# Side-chain swaps in a nanobody against a Niabella chagasin-domain protein

The target was a proteinase inhibitor I42 chagasin domain-containing protein from Niabella. Its site combined β-strands with loops bearing glycines, charged residues and hydrophobic side chains.

Target sequence: MEKKITLQIGETVQLQLESLGGAGYSWVIAQNDEQVTGVKLSGTEREPRKNEPVGGSSVTNVSVIGTGKGVSSIKLEQKRIWETDKEPLKTVVIEATVV

Starting nanobody (VHH): EVQLVESGGGLVQPGGSLRLSCAASGFTFSDYYMHWVRQAPGKGLEWIGRISRKGYTLYAPSLKSLVTISRDNSKNTLYLQMNSLRAEDTATYYCVREPEGTVTGGEAHWGQGTTVTVSS

Backbone model:
Amino acid sequence: MEKKITLQIGETVQLQLESLGGAGYSWVIAQNDEQVTGVKLSGTEREPRKNEPVGGSSVTNVSVIGTGKGVSSIKLEQKRIWETDKEPLKTVVIEATVV
Amino acid sequence: EVQLVESGGGLVQPGGSLRLSCAASGFTFSDYYMHWVRQAPGKGLEWIGRISRKGYTLYAPSLKSLVTISRDNSKNTLYLQMNSLRAEDTATYYCVREPEGTVTGGEAHWGQGTTVTVSS
């Protein structure tokens, strides 16, 4: 999946990705030019609500903040952290332009 | 230096219980998701579960009723409680730190493992 975003220095863009934490998958930052963008991945840190389906609250939050003018090709990979020689289950590319 | 040191392994009889510990140092333990992963002799790695920074747990479905992961952030220690142990639980058990969610190219960090043998 590929997305393009444009942001000013200091501006934050939020995205959500499907989480498969019950199968041991995590999202990781495989590529980012940290002089251009800051990226933060965070999972849901709340207790399940009563009657919530198995796997409810299954999102990973992505915050992208512009830190310097330029272009960063941000690559996020969904993988099991113990499977170092396997292809990621999913890859997301964000082409971020900071103006 | 990031260090993860597992302990508490050993020989245990079938039906027994065991608590493994993982002592963490060289990083802010409370900021990281932690995992337990095991490897039986001659087999691949098997995920047991993970625990969030605030203690929310997820487990492999086949192990959910048999194990409990907990953490004590004041002691920088991760725990694995295992009950009703069976011969197939014989394995080396690893504590694994998930990569930091802000670091590009971050890698999981592994302890050296502690060995559990379930045998009569």
């Amino acid at each position: 999946m590929e997305k393009k975003i444009t942001l000013q220095i200091g501006e934050t863009v939020q995205l959500q990705l499907e989480s498969l934490g019950g199968a041991g998958y995590s999202w990781v930052i495989a590529q980012n030019d940290e002089q251009v963008t800051g990226v933060k991945l965070s999972g849901t840190e709340r207790e399940p609500r009563k009657n919530e389906p198995v796997g409810g609250s299954s999102v990973t939050n992505v915050s992208v903040i512009g830190t310097g003018k330029g272009v960063s090709s941000i690559k996020l990979e969904q993988k099991r952290i113990w499977e170092t020689d396997k292809e990621p289950l999913k890859t997301v590319v964000i082409e971020a332009t900071v103006v | 230096e990031v260090q993860l040191v597992e302990s508490g392994g050993g020989l245990v009889q079938p039906g027994g219980s065991l608590r493994l510990s993982c002592a963490a140092s060289g990083f802010t333990f409370s900021d990281y998701y932690m995992h337990w992963v095991r490897q039986a002799p001659g087999k691949g790695l098997e995920w047991i579960g993970r625990i969030s920074r605030k203690g929310y747990t997820l487990y492999a479905p086949s192990l959910k009723s048999l194990v409990t992961i907990s953490r004590d952030n004041s002691k920088n220690t991760l725990y694995l409680q295992m009950n009703s142990l069976r011969a197939e639980d014989t394995a080396t058990y690893y504590c694994v730190r998930e990569p930091e969610g802000t670091v590009t190219g971050g890698e999981a960090h592994w302890g050296q493992g502690t060995t559990v043998t379930v045998s009569s």

All structures and binding effects were computed, not measured. Numbering is sequential along each chain rather than by antibody convention. Each mutant was made from, and compared with, the best nanobody so far (the parent).

## Tyr33Ile/Arg53Asn/Val96Ser

Tyr33 (CDR1) hydrogen-bonded to target Glu45, Arg53 (CDR2) formed a salt bridge with it, and Val96 (CDR3) grazed target Ile81. Predicted binding versus the parent was far weaker. No reliable pose emerged, but losing two partners of the glutamate may have contributed.

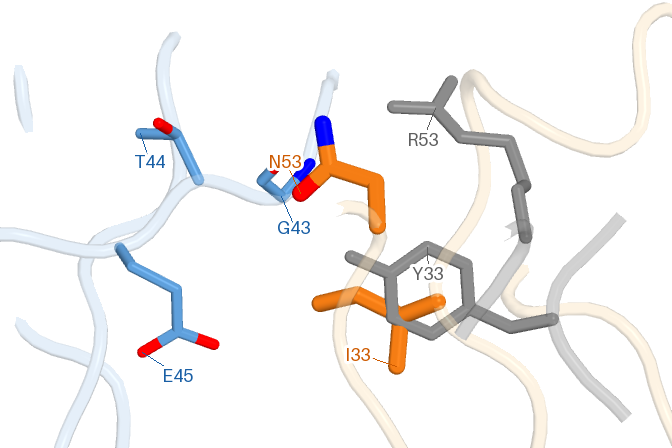
Tyr33Ile and Arg53Asn near target Glu45, with old side chains gray, new ones orange and target residues blue. Here and below, any dashes link polar atoms that lie close in one sampled model; the discussion ignores those that don't recur across predictions.

## Pro99Asn/Thr102His/Thr104Arg

In CDR3, Pro99 contacted target Ile81 and Thr102 target Lys40, while Thr104 lay against target Ile29 and Gln31 and hydrogen-bonded to Glu34. With these swaps, modelled association deteriorated sharply. The complex could not be placed with confidence, leaving the cause unresolved.

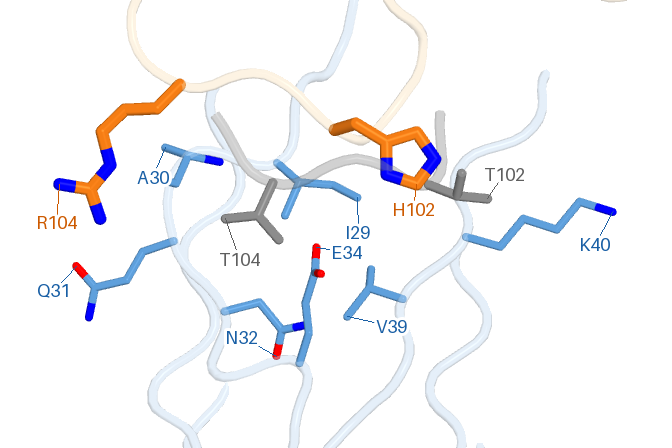
Thr104Arg and Thr102His, laid onto the parent's pose, near target Gln31, Glu34 and Lys40.

## Thr104Tyr

This swap changed only the threonine beside target Ile29, Gln31 and Glu34. Predicted binding went down steeply. No dependable pose resulted; the ring was perhaps too bulky for this niche.

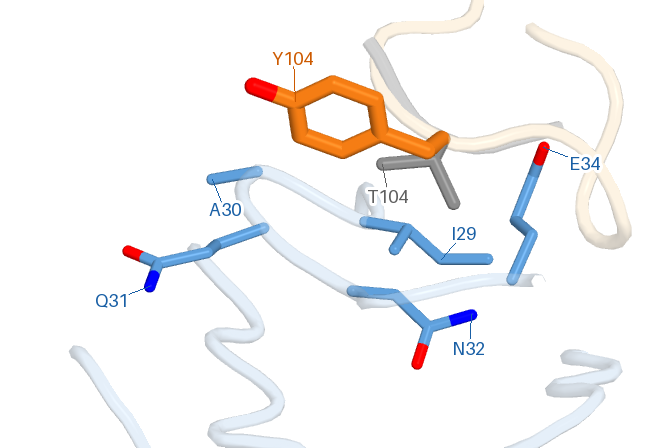
Thr104Tyr near target Ile29, Gln31 and Glu34.

## Lys54Arg/Thr102Tyr/Gly105His

Lys54 (CDR2) brushed target Glu45, Thr102 met target Lys40, and Gly105 (CDR3) paired backbones with target Ile29. The mutant was a predicted loser for binding. Arg54 and His105 added hydrogen bonds to the target backbone at Glu45 and Ala30, respectively, and Tyr102 stayed against target Lys40, so the contacts did not explain the decline.

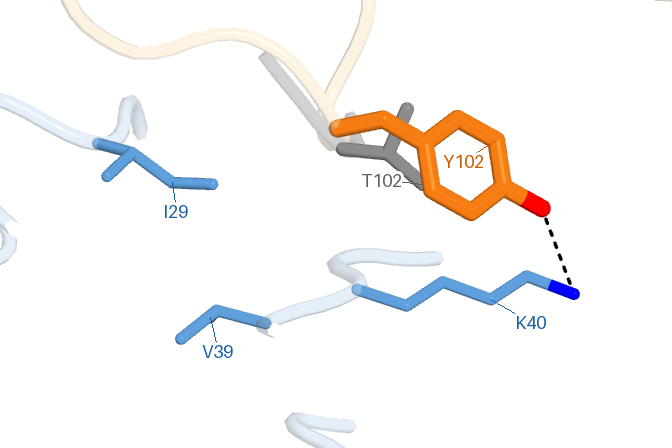
Thr102Tyr near target Val39 and Lys40.

## Thr104Gln

Glutamine replaced the threonine that bonded to target Glu34. Relative to the parent, computed affinity was greatly lowered. Gln104 reached target Ala30, Gln31 and the Asn32 backbone but left Ile29 and Glu34, while binder His35 lost target Ile81. The longer side chain probably fitted poorly.

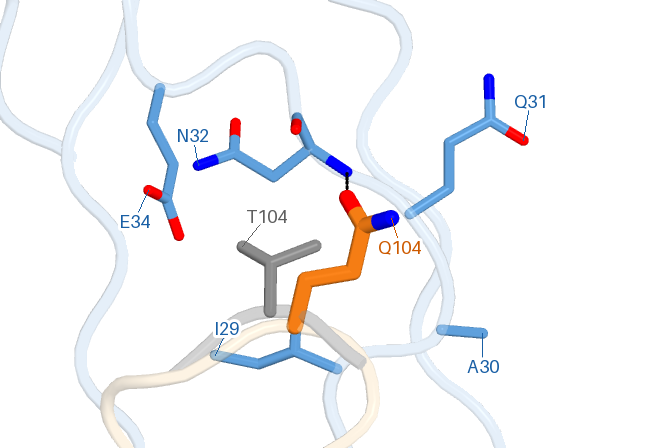
Thr104Gln near target Ala30, Gln31 and Asn32.

## Lys54Phe/Thr104Ser/Gly105Ala

Lys54 skimmed target Glu45, and Thr104 and Gly105 both engaged target Ile29. Against the parent, expected binding was much weaker. With three swaps and no trustworthy pose, none could be singled out.

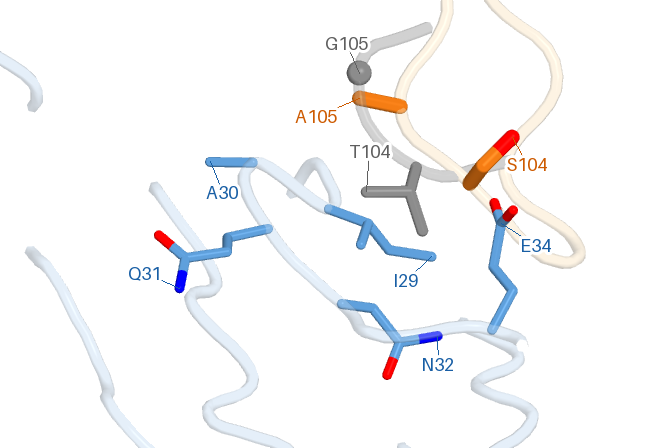
Thr104Ser and Gly105Ala near target Ile29, Ala30 and Glu34.

## Tyr33Leu/Lys54Arg/Thr102Ile

Tyr33 bonded to target Glu45, Lys54 lightly touched it, and Thr102 rested on target Lys40. With these swaps, association appeared to deteriorate in the model. Ile102 kept its contact, Arg54 remained peripheral and binder Ser52 gained packing against target Glu45. Leu33 could not supply the tyrosine's hydrogen bond, a plausible cost.

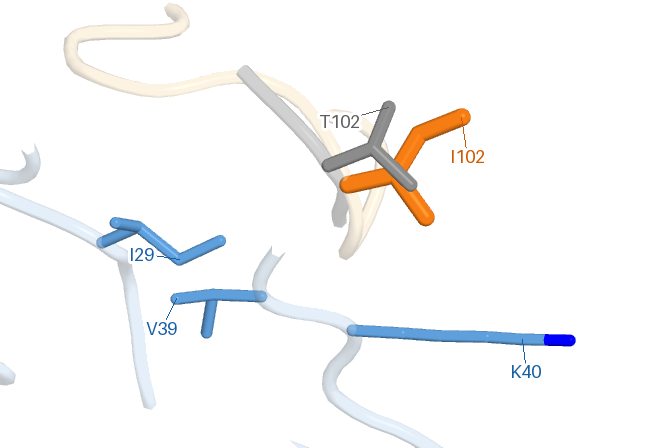
Thr102Ile near target Ile29 and Lys40.

## Leu58Asp

Leu58 (CDR2) lay against target Gly21 and Gly22. Predicted binding went up, and this mutant became the parent. Asp58 retained both contacts, while binder Arg50 gained target Gly21 and binder Pro99 gained target Val28. A short polar side chain may better suit the exposed backbone of this glycine loop.

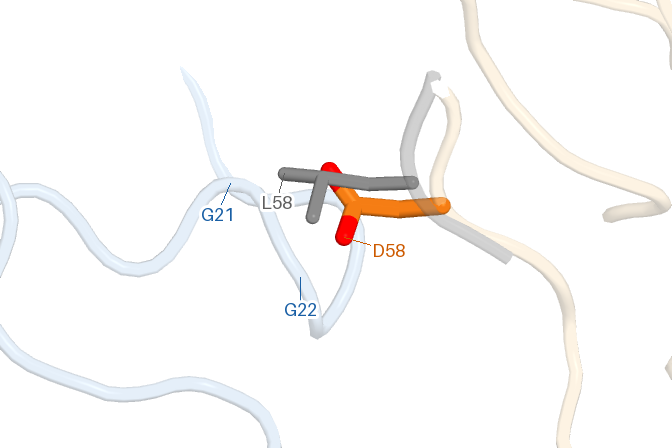
Leu58Asp near target Gly21 and Gly22.

## Ser52Tyr/Lys54Leu/Gly105His

In this parent, Ser52 (CDR2) and the Lys54 backbone hydrogen-bonded to target Glu45, and Gly105 paired with target Ile29. The combination was a predicted winner and was carried forward.

His105 kept the pairing and added packing and a hydrogen bond at target Ala30, whereas Tyr52 and Leu54 made only glancing contacts. Some packing was lost elsewhere, but binder Tyr33 gained a hydrogen bond to target Gly43, and binder Arg50 to target Tyr25 and Ser26. His105 had also appeared in a losing mutant, so the benefit may have depended on its companions.

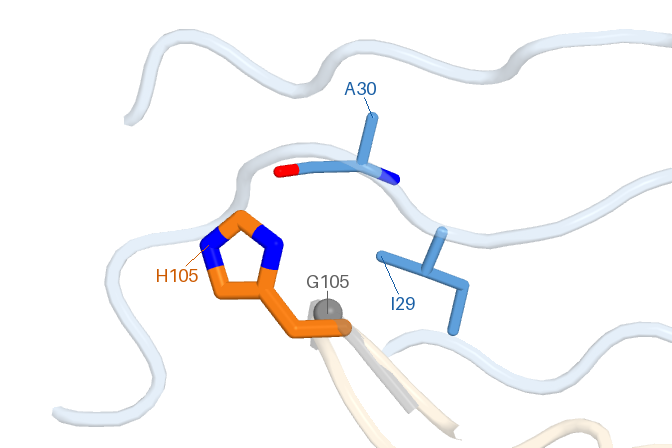
Gly105His near target Ile29 and Ala30.

## Glu107Asp

Glu107 (CDR3) had no persistent target contact. Computed affinity was neither clearly raised nor lowered, and the parent was kept. Asp107 also lacked a steady partner, consistent with a conservative swap outside the interface.

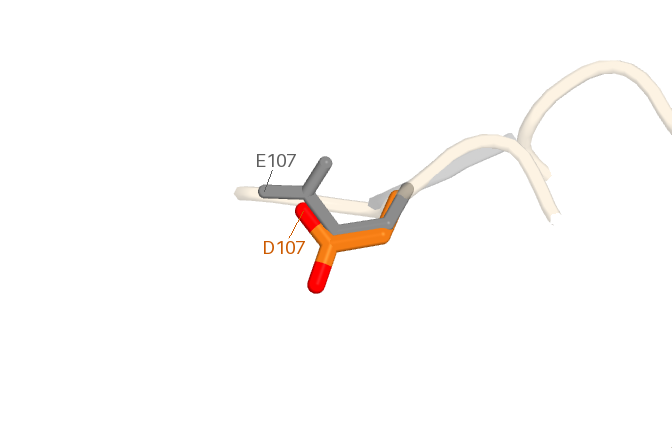
Glu107Asp, with no target residue close enough to draw.

## Arg53Leu

Arg53 leaned on target Glu45 in a salt bridge. Predicted binding was roughly equivalent to that of the parent, which was retained. Leu53 bonded to the glutamate through its own backbone, suggesting that the salt bridge was dispensable here.

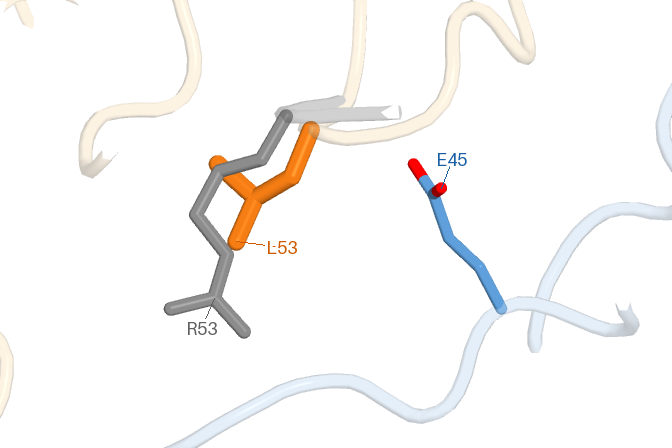
Arg53Leu near target Glu45.

## Arg53Tyr/Asp58Tyr/Thr102Ile

Arg53 engaged target Glu45, Asp58 the target's glycine loop, and Thr102 target Lys40. Modelled association deteriorated markedly. Tyr58 added a hydrogen bond to target Glu47, but Tyr53 kept only packing and Ile102 left target Lys40. Binder Gly101 lost its backbone bond to target Leu41, and binder Thr104 its packing, suggesting that CDR3 had loosened.

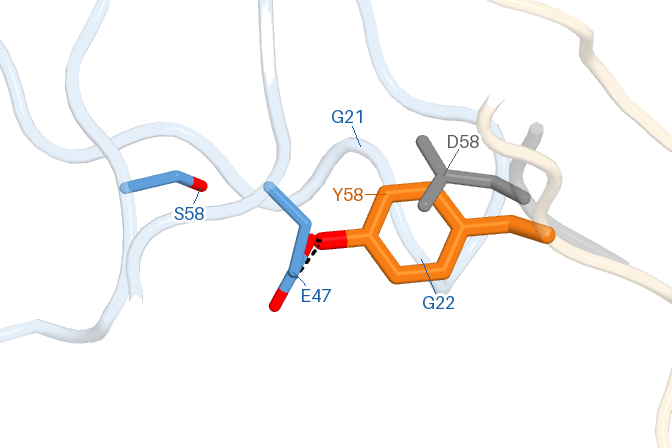
Asp58Tyr near target Gly21, Gly22 and Glu47.

## Glu100Pro/Thr104Val/Ala108Pro

In CDR3, Glu100 had no steady partner, Thr104 bonded to target Glu34, and Ala108 touched target Ile81. Expected binding went up, making this the new parent.

Val104 packed against target Ile29, Gln31 and Glu34 without hydrogen bonds, Pro108 stayed on target Ile81, and Pro100 remained unengaged. Binder Tyr52 gained target Gly43 and Thr44, and binder Leu54 gained target Arg46. Valine preserves threonine's branched shape and prolines may stiffen the loop, but their contributions were not separated.

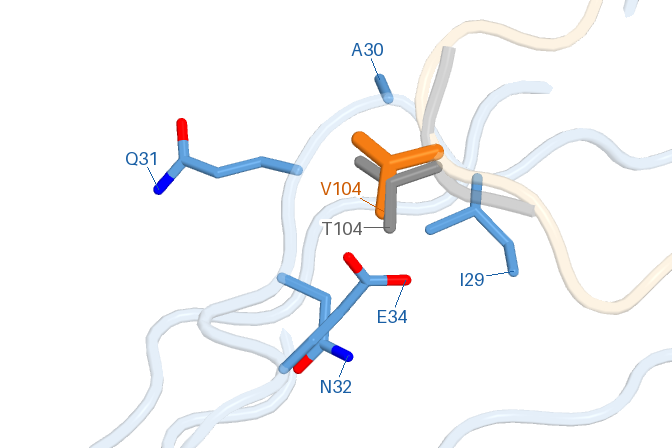
Thr104Val near target Ile29, Gln31 and Glu34.

## His35Leu/Asp58Gln/Val96Met

His35 (CDR1) contacted target Ile81, Val96 grazed it, and Asp58 met target Gly21 and Gly22. This mutant was a loser for predicted binding. Leu35 and Met96 both reached target Ile81 and Trp82, and Gln58 kept the glycines. However, binder Tyr33 and Tyr52 lost packing at target Gly43, and Tyr52 also at target Thr44, possibly outweighing the added hydrophobic contact.

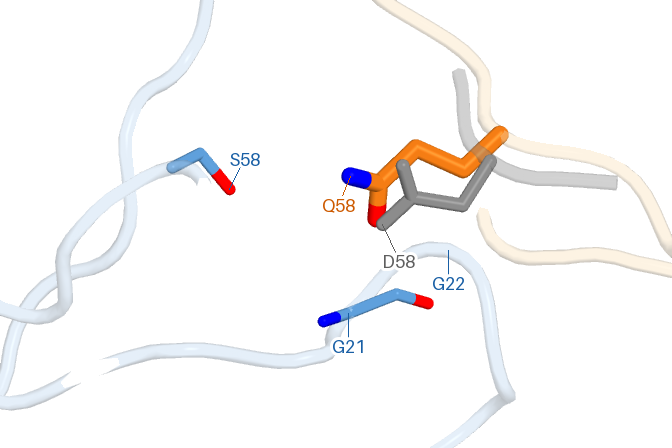
Asp58Gln near target Gly21 and Gly22.

## Tyr52Ser

This reversion removed the ring lying on target Gly43 and Thr44. Computed affinity was sharply lowered. Ser52 regained its bond to target Glu45, but binder Tyr33 lost target Gly43 and binder Leu54 lost target Arg46. The ring probably helped seat its neighbours as well as covering the loop.

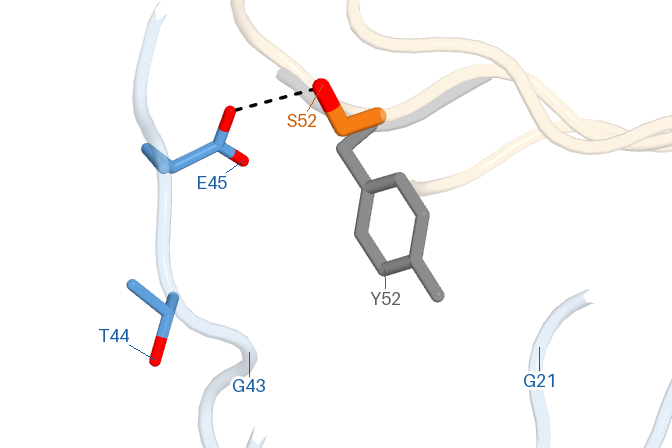
Tyr52Ser near target Gly43, Thr44 and Glu45.

## Tyr33Trp/Val103Thr/Val104Asn

Tyr33 bonded to target Gly43 and Glu45, Val103 (CDR3) brushed target Ile29, and Val104 sat against target Ile29, Gln31 and Glu34. Predicted binding was far weaker than the parent's. Trp33 lost the bond to target Gly43, Thr103 remained marginal, and Asn104 traded target Ile29 and Gln31 for Asn32. Binder Tyr52 also lost its packing, so disruption of either patch could have been responsible.

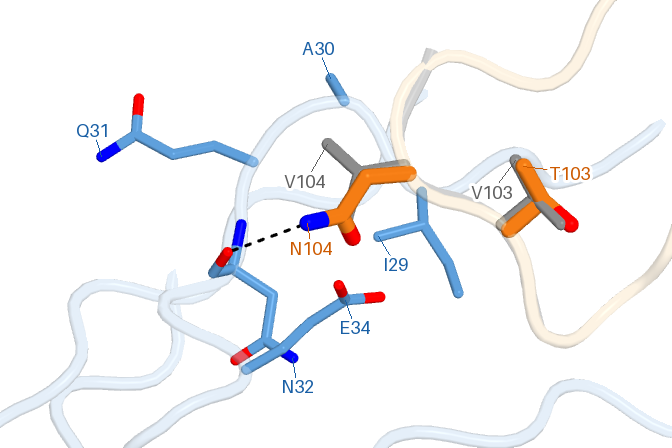
Val104Asn and Val103Thr near target Ile29, Asn32 and Glu34.

## Ser52Tyr/Lys54Leu/Leu58Asp/Glu100Pro/Thr104Val/Gly105His/Ala108Pro

The best design carried these seven swaps. Its interface was confidently modelled, and its predicted binding far exceeded that of the starting nanobody.

Final sequence: EVQLVESGGGLVQPGGSLRLSCAASGFTFSDYYMHWVRQAPGKGLEWIGRIYRLGYTDYAPSLKSLVTISRDNSKNTLYLQMNSLRAEDTATYYCVREPPGTVVHGEPHWGQGTTVTVSS

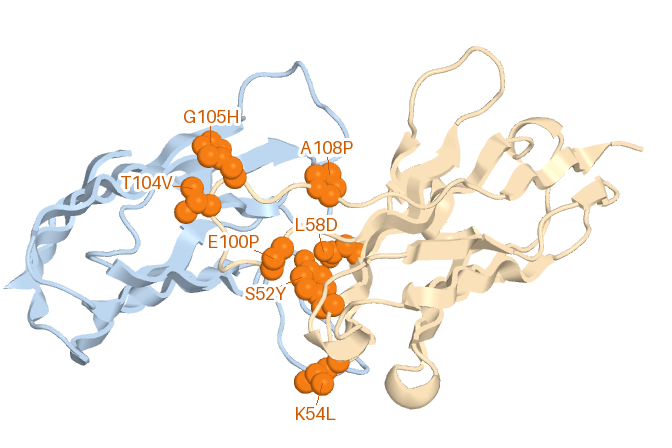
The final complex, with the target pale blue, the binder pale orange and side chains that differ from the start as orange spheres.

## What the predictions favored

Along the target's strands, the predictions favored backbone pairing from binder Gly101 and His105 to target Leu41 and Ile29, with a compact β-branched residue, valine or threonine, at binder position 104.

At the target's Gly43–Glu47 loop, they favored an aromatic ring at binder position 52 beside a hydrogen-bonding Tyr33; position 53 needed no positive charge. Against the target's glycine loop, aspartate was preferred to leucine at binder position 58, alongside binder Trp47 and Arg50. Target Ile81 and Trp82 were covered largely by binder His35, Pro99 and Pro108 and the hydrophobic framework residues Leu45, Trp47 and Trp110.

The clearest changes to avoid were long or bulky side chains at binder position 104 and shrinking Tyr52 to serine. Replacing binder Tyr33 or Thr102, or adding hydrophobic contact at positions 35 and 96, was also disfavored, although these swaps were tested only in combinations.